# Designing a minibinder against UPF0102 protein MFFC18_22290

Our target is UPF0102 protein MFFC18_22290, from Planctomycetota.

Target sequence: MPLGRRGERAAERFLLKQGYWIVERSFGEKVGEIDLIVSDGWTVVFVEVKTRTSDVAGDPAEAVDLKKQRHITQTARLFATKNRLENTSLRFDVVGILWPDLSRPPHIYHYVDAFEATGDFQMF

Starting binder: SPEELLADLENILELAKLMNRYNNKLIEEIKNEKDEEEREELKEELRRQFEQAYDAYEDFFEEMKKDPEVSEDDRAFLLSWEEMEEILASLD

Folding the sequences together gives this model.
Amino acid sequence: MPLGRRGERAAERFLLKQGYWIVERSFGEKVGEIDLIVSDGWTVVFVEVKTRTSDVAGDPAEAVDLKKQRHITQTARLFATKNRLENTSLRFDVVGILWPDLSRPPHIYHYVDAFEATGDFQMF
Amino acid sequence: SPEELLADLENILELAKLMNRYNNKLIEEIKNEKDEEEREELKEELRRQFEQAYDAYEDFFEEMKKDPEVSEDDRAFLLSWEEMEEILASLD
């Protein structure tokens, strides 16, 4: 199993233990892709999963650049429209997976509300 | 306000339907998974999916089942939700 897929599976298990449930995996549109979509019953959370094998000093690797933020926001809007969730609270999180040794459990970092929807894509 | 409550109720139902759609995909994955350890992990995922949504929505689902204005399709969905434990027990 590729490292990125292992990281996504680890993020899923982590989020389930935190009280979320899985809504969709690897949702893709022409404008972008979202790794994982979960919910706590009130908020739909779009999750970017970032997996790495080394701890890099000043690690903003869990940060998502502005171009990626725009693509995720556009894709999330399309998801919400397709599923009649236009009036639902939306949130964008990052889950960082540090996995230096695959024979041992990873270190998991959850960045709640890692960025806000860009432009007119908020649903309030 | 009544308008905000109605919108909240509609959102909750749409989210529950999406979770059910994902759970149906997960049920099919479980049926087709040949690796016993992986199948057991998928079954545990399905159990957690049901428990999380039940904990979040239990009171809401009970109120909706009593509401005569709930559509027949939505009522059928709510009743099928109660069958999840039987579904979990039916999977190997």

The structures and effects we discuss are computed, so they are plausible predictions that no experiment has confirmed.

## 1. M19L

We begin with M19L, in the binder's first helix, and the mutant scores level with its parent, the best design so far. Methionine rests against the target's W21, and so does leucine. Either hydrophobic side chain seems able to cover some of that ring, and we stay with the starting design.

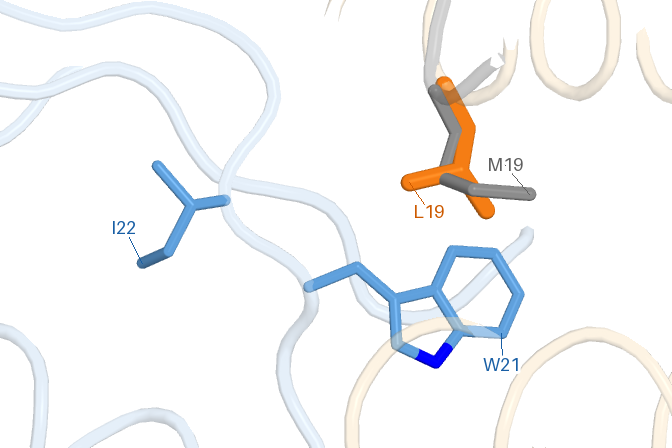
M19L beside target residues W21 and I22, with the old side chain in gray, the new one in orange and the target's residues in blue. Each close-up shows one of several predicted models, with close polar atoms joined by dashes; only those that persist from model to model count as bonds in the text.

## 2. I12A

Trimming the first helix with I12A leaves predicted binding essentially unchanged. Alanine still reaches the target's W42, as isoleucine does, while the binder's L15 trades W42 for the target's V44. The extra bulk of isoleucine appears dispensable, but removing it gains nothing, so I12 stays.

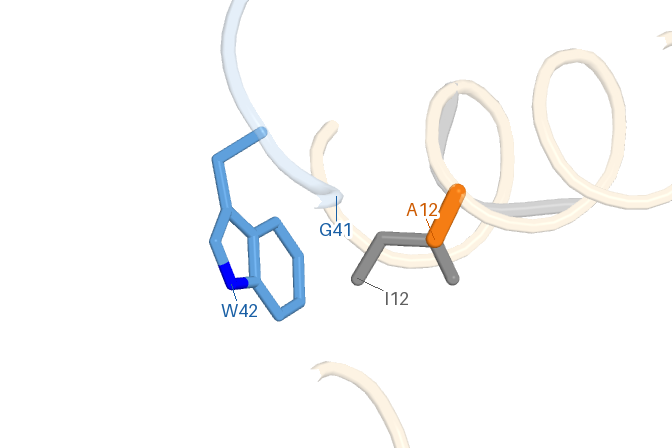
The I12A swap with target residues G41 and W42.

## 3. N11S

Next door, N11S also makes no appreciable difference. Asparagine hydrogen-bonds to a target loop, through T88 and the backbone of N87; the shorter serine keeps only the T88 bond. Elsewhere, the binder's E14 gains a salt bridge to the target's R84, and L15 again shifts from W42 to V44. These changes may be minor or may cancel, and the parent stands.

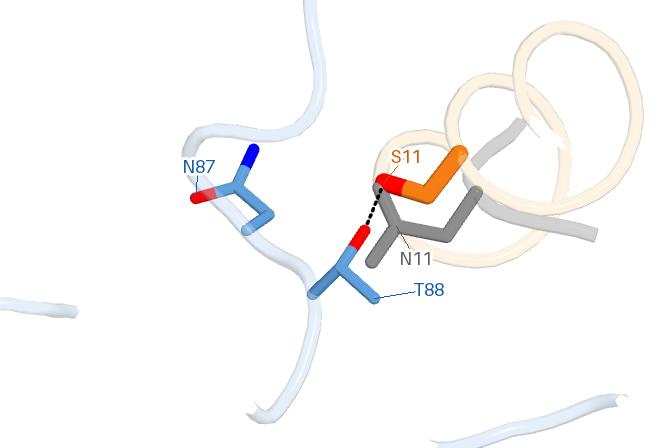
Target residues N87 and T88 next to the N11S swap.

## 4. N11R

At the same position, N11R scores above the parent. Arginine gives up asparagine's hydrogen bonds and lies against the target's N87. The salt bridge from binder E14 to target R84 appears too, but it also forms with serine, to no benefit. So the gain more likely comes from arginine's reach or positive charge. We carry N11R forward in the new parent.

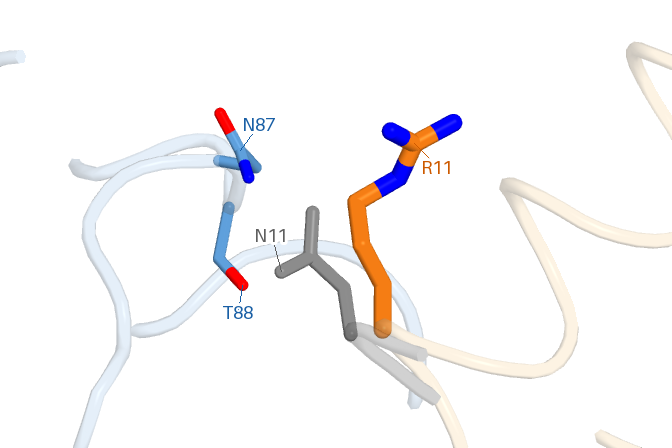
The N11R swap with target residues N87 and T88.

## 5. Q49N

Over on the binder's second helix, Q49N is predicted to destabilize the complex. Like glutamine, asparagine touches the target's W21 and I22 and hydrogen-bonds to the I22 backbone, so the local contacts don't explain the result. Farther off, binder D8 leaves target W42, and binder R11 moves from target N87 to T88. Perhaps the shorter side chain makes its bond only by shifting the binder. We keep Q49.

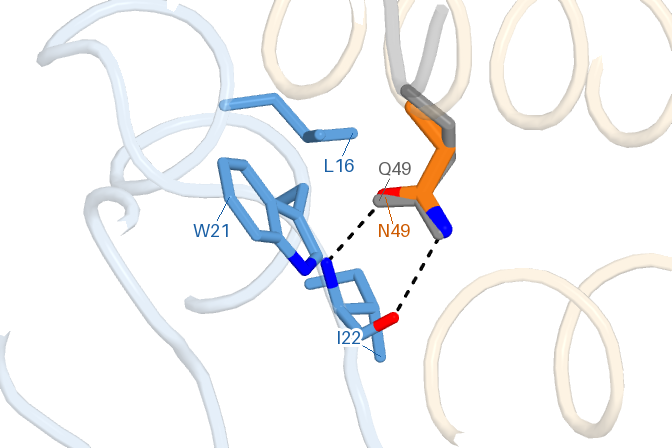
Q49N shown with target residues L16, W21 and I22.

## 6. Y22K

With Y22K, in the first helix, predicted binding is weaker. Tyrosine spreads across I22, V23 and R25 on the target's strand and hydrogen-bonds to R25. Lysine keeps V23, bonds to its backbone and forms a salt bridge with target E24, but abandons I22 and R25. The binder's L18 also loses V23. The new polar contacts apparently cannot replace a broad ring, so tyrosine stays.

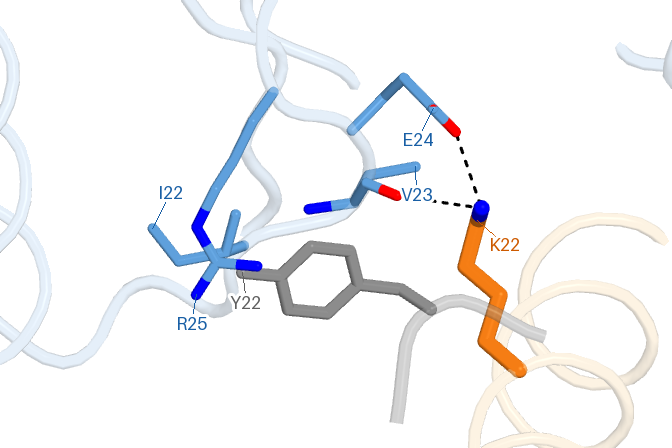
The Y22K swap alongside target residues I22, V23, E24 and R25.

## 7. E29S

Farther along that helix, E29S scores below the parent. Glutamate forms a salt bridge with the target's R25, whereas serine, short and neutral, makes no lasting contact with the target. The distant bridge from binder E14 to target R84 goes too. The simplest reading is that R25 favors an acidic partner here, and we retain E29.

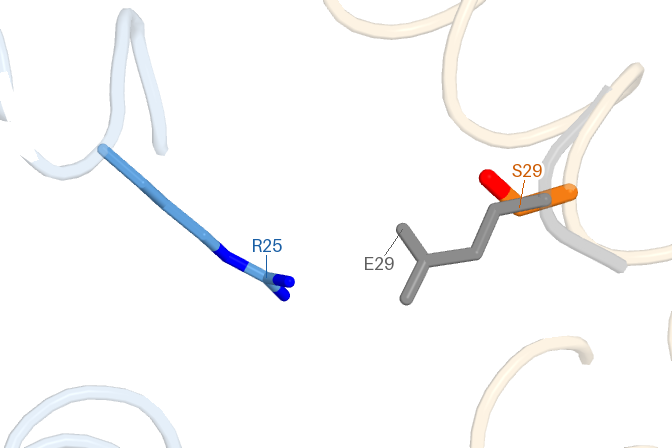
E29S shown with the target's R25.

## 8. R11K

Back at binder position 11, R11K ties with the parent. Lysine lies against the target's N87 just as arginine does. That suggests a long, positively charged side chain is enough, with no special need for arginine's guanidinium group. Having nothing to gain, we keep R11.

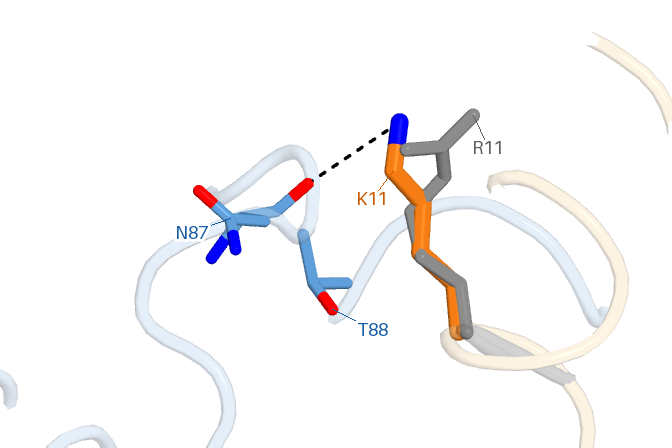
The R11K swap with target residues N87 and T88.

## 9. R11E

Reverse the charge with R11E, and predicted binding is weaker. Glutamate keeps the contact with target N87 and even adds a hydrogen bond to the backbone of T88, although binder D8 loses target W42. Since arginine and lysine both do better, charge is a likely cause. This target loop has its own acid, E86, which could disfavor another, though no direct contact shows that. R11 remains.

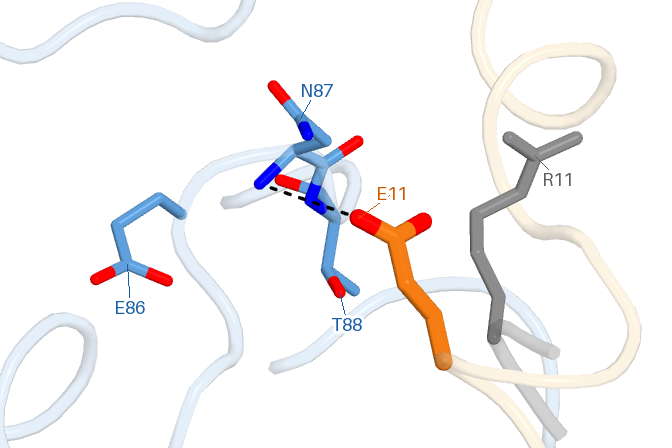
R11E beside target residues E86, N87 and T88.

## 10. L26D

The swap L26D, in the first helix, scores far below the parent. Leucine has no persistent contact with the target, yet with aspartate the model cannot place the binder reliably, so we have no new contacts to read. Leucine may help hold the binder's helices together, a job that suits a charged residue with poor helix propensity badly. We leave L26 alone.

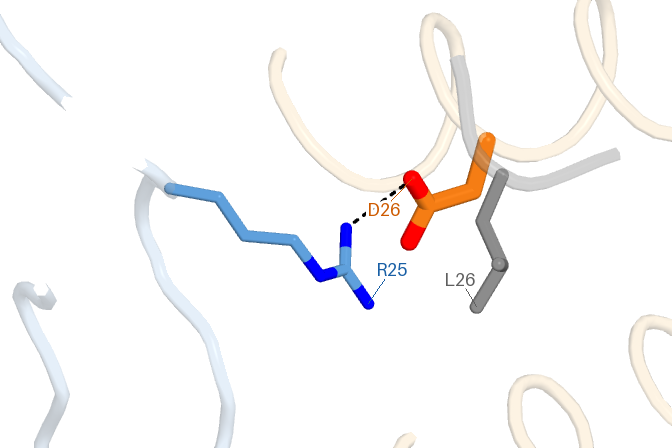
The L26D swap with the target's R25.

## 11. Q52D

In the second helix, Q52D is predicted to destabilize the complex substantially. Glutamine hydrogen-bonds to the backbone of target L16 and nestles against G19, Y20 and W21. Aspartate holds on to W21 alone, and binder D8 loses target W42. An amide can donate a hydrogen bond to a backbone carbonyl, while a carboxylate cannot, which plausibly explains much of the drop. Q52 stays.

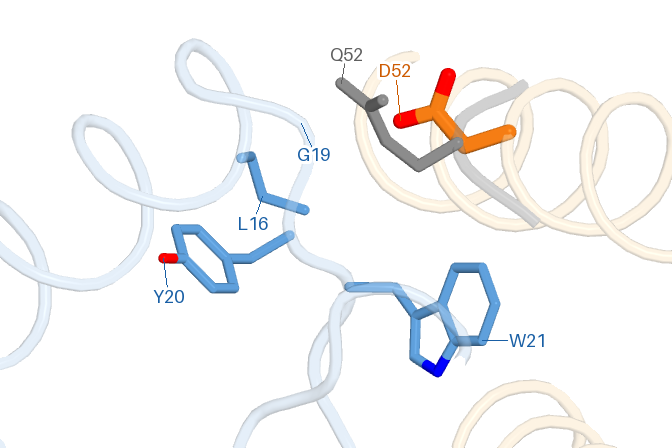
Q52D among target residues L16, G19, Y20 and W21.

## 12. L42M

Earlier in the same helix, L42M scores below the parent. Leucine only grazes the target's R9, and methionine makes no consistent target contact. So small a difference hardly explains the outcome. The branched leucine may support the binder's own structure better, and we keep it.

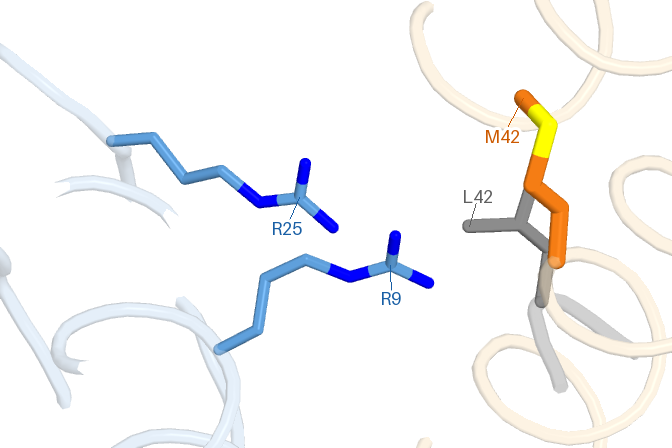
The L42M swap with target residues R9 and R25.

## 13. Y57Q

Predicted binding is weaker with Y57Q, later in the second helix. Tyrosine sits against the target's G41 and W42 and hydrogen-bonds to the G41 backbone; glutamine loses hold of the target. The binder's R11 moves in on G41 and W42, but its D8 and I12 leave W42, and its A53 leaves target W21. The ring seems to organize this whole patch, so Y57 stays.

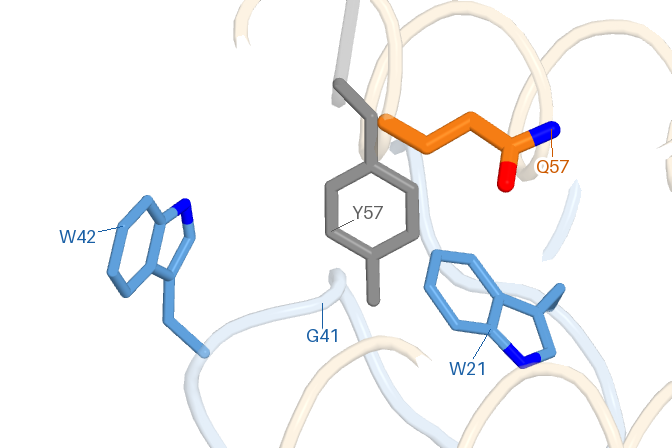
Y57Q shown with target residues W21, G41 and W42.

## 14. M19F

Returning to the first helix, M19F is predicted to stabilize the complex. The partner is still the target's W21, and no contacts change elsewhere. Because leucine only matches methionine here, hydrophobicity alone is an unlikely explanation. A broad, rigid aromatic ring probably fits the tryptophan better. Our parent now carries both N11R and M19F.

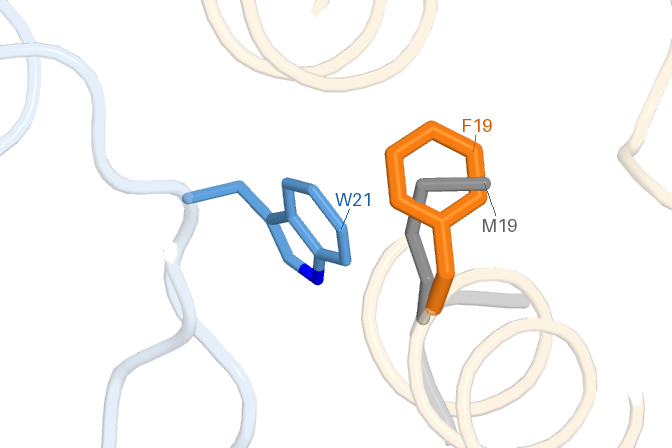
The M19F swap beside the target's W21.

## 15. Y57L

Now Y57L, which scores well below the new parent. Here tyrosine touches target W21, G41 and W42 and bonds to the G41 backbone, whereas leucine retains only W21. Binder L15 loses W42, binder R11 leaves N87 for W42 and T88, and binder R48 comes near the target's like-charged R13. With glutamine also falling short, this position seems to need tyrosine's combination of ring and hydroxyl. We keep Y57.

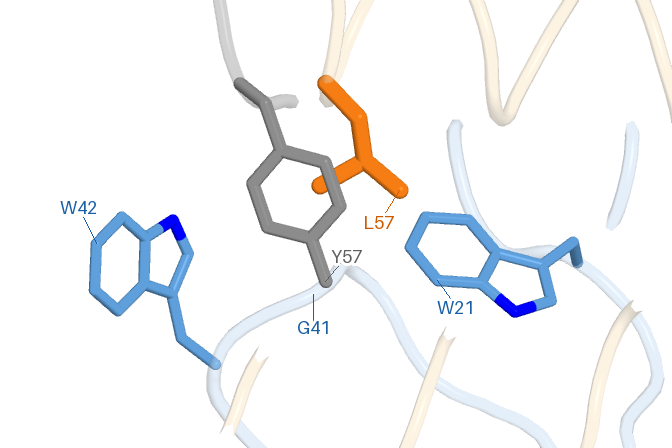
Y57L shown with target residues W21, G41 and W42.

## 16. Q52N

With Q52N, predicted binding holds steady. Asparagine loses glutamine's contact with target W21, but stays against G19 and Y20, preserves the bond to the L16 backbone and adds one to the Y20 backbone. Compare aspartate, which is nearly the same size and fares much worse. The neutral, hydrogen-donating amide appears to matter more than length. The parent keeps Q52.

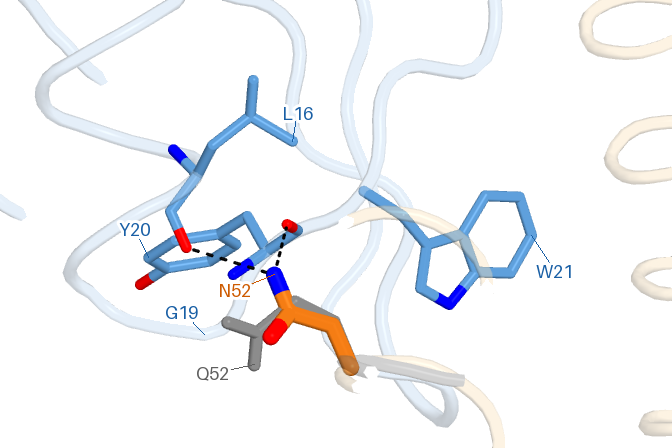
Q52N among target residues L16, G19, Y20 and W21.

## 17. K65R

Out in a binder loop, K65R scores on a par with the parent. Neither lysine nor arginine engages the target, and the charge is conserved. The salt bridge from binder E14 to target R84 disappears without evident cost, another hint that it contributes little. We do not adopt the swap.

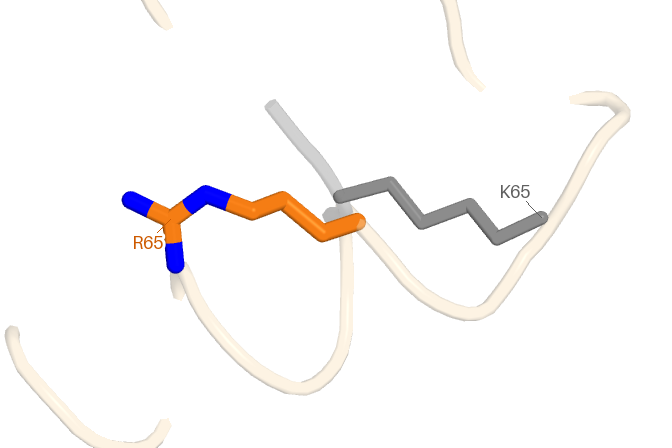
The K65R swap, with no target residue close enough to draw.

## 18. E4A

Near the start of the first helix, E4A has no discernible effect on predicted binding. Neither glutamate nor alanine settles against the target, and the other contacts stay put. Both residues suit a helix, which may be all this position requires. The parent is unchanged.

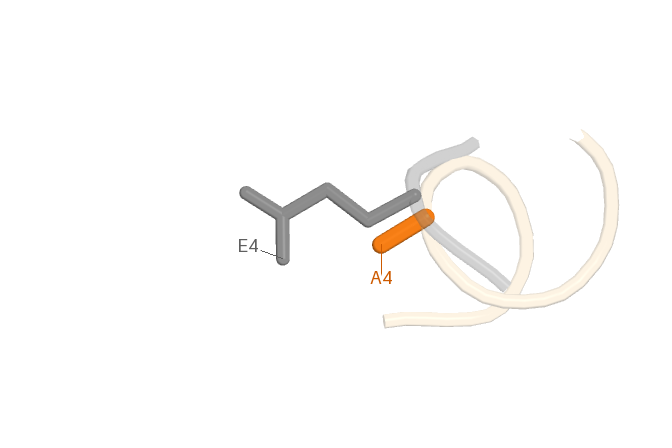
The E4A swap, too far from the target for any of its residues to be drawn.

## 19. Q49F

For Q49F, in the second helix, predicted binding is much weaker. In this parent, glutamine touches target L16, W21 and I22 and hydrogen-bonds to the I22 backbone. Phenylalanine keeps only W21, and its ring cannot make that bond. The disruption spreads: binder D8 loses W42, R11 loses a bond to the N87 backbone, and E29 loses its bridge to R25. As the shorter asparagine also underperforms, the site seems to favor both glutamine's amide and its length. Q49 stays.

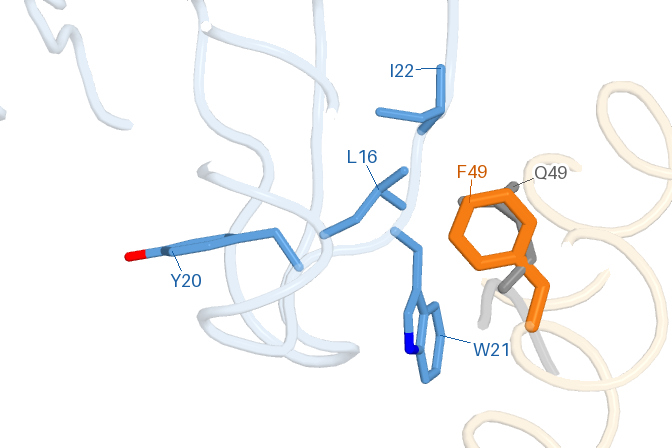
Q49F beside target residues L16, Y20, W21 and I22.

## The resulting design

The best design overall combines N11R and M19F. It scores far above the starting binder, and its interface is modelled with confidence.

Final binder: SPEELLADLERILELAKLFNRYNNKLIEEIKNEKDEEEREELKEELRRQFEQAYDAYEDFFEEMKKDPEVSEDDRAFLLSWEEMEEILASLD

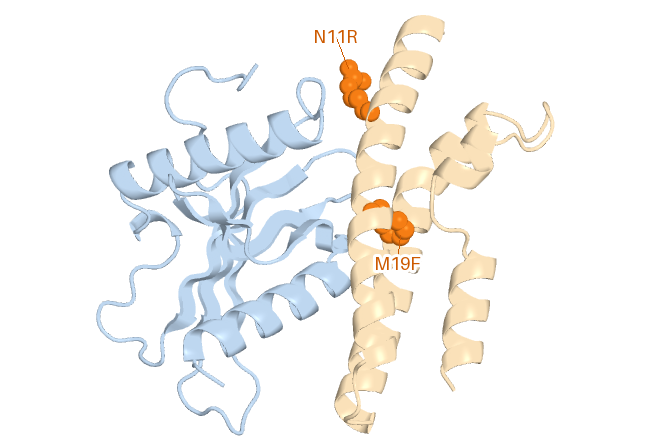
The whole final complex, with the target in pale blue, the binder in pale orange and the side chains that differ from the start as orange spheres.

## What this target wants from a binder

The predictions favor aromatic side chains around the target's W21 and the surface beside it. On the binder, that means phenylalanine at 19 against W21, tyrosine at 22 across I22, V23 and R25, and tyrosine at 57 reaching W21, G41 and W42. Binder L15 and L18 add hydrophobic contacts, though no swap tests them.

Where the target exposes its backbone, the predictions favor neutral amides: glutamine at binder position 49 for I22, and glutamine or asparagine at 52 for L16. Charge is useful in particular places, with arginine or lysine at binder position 11 beside the target's N87 loop, and glutamate at 29 facing R25. Binder positions 4, 12 and 65 tolerate the swaps tried.

What should we avoid? The predictions argue against acids at binder positions 11, 26 and 52, against giving up either interface tyrosine, and against a shorter or bulkier residue at 49. They also favor keeping the binder's leucines at 26 and 42, which seem to matter despite having little or no contact with the target.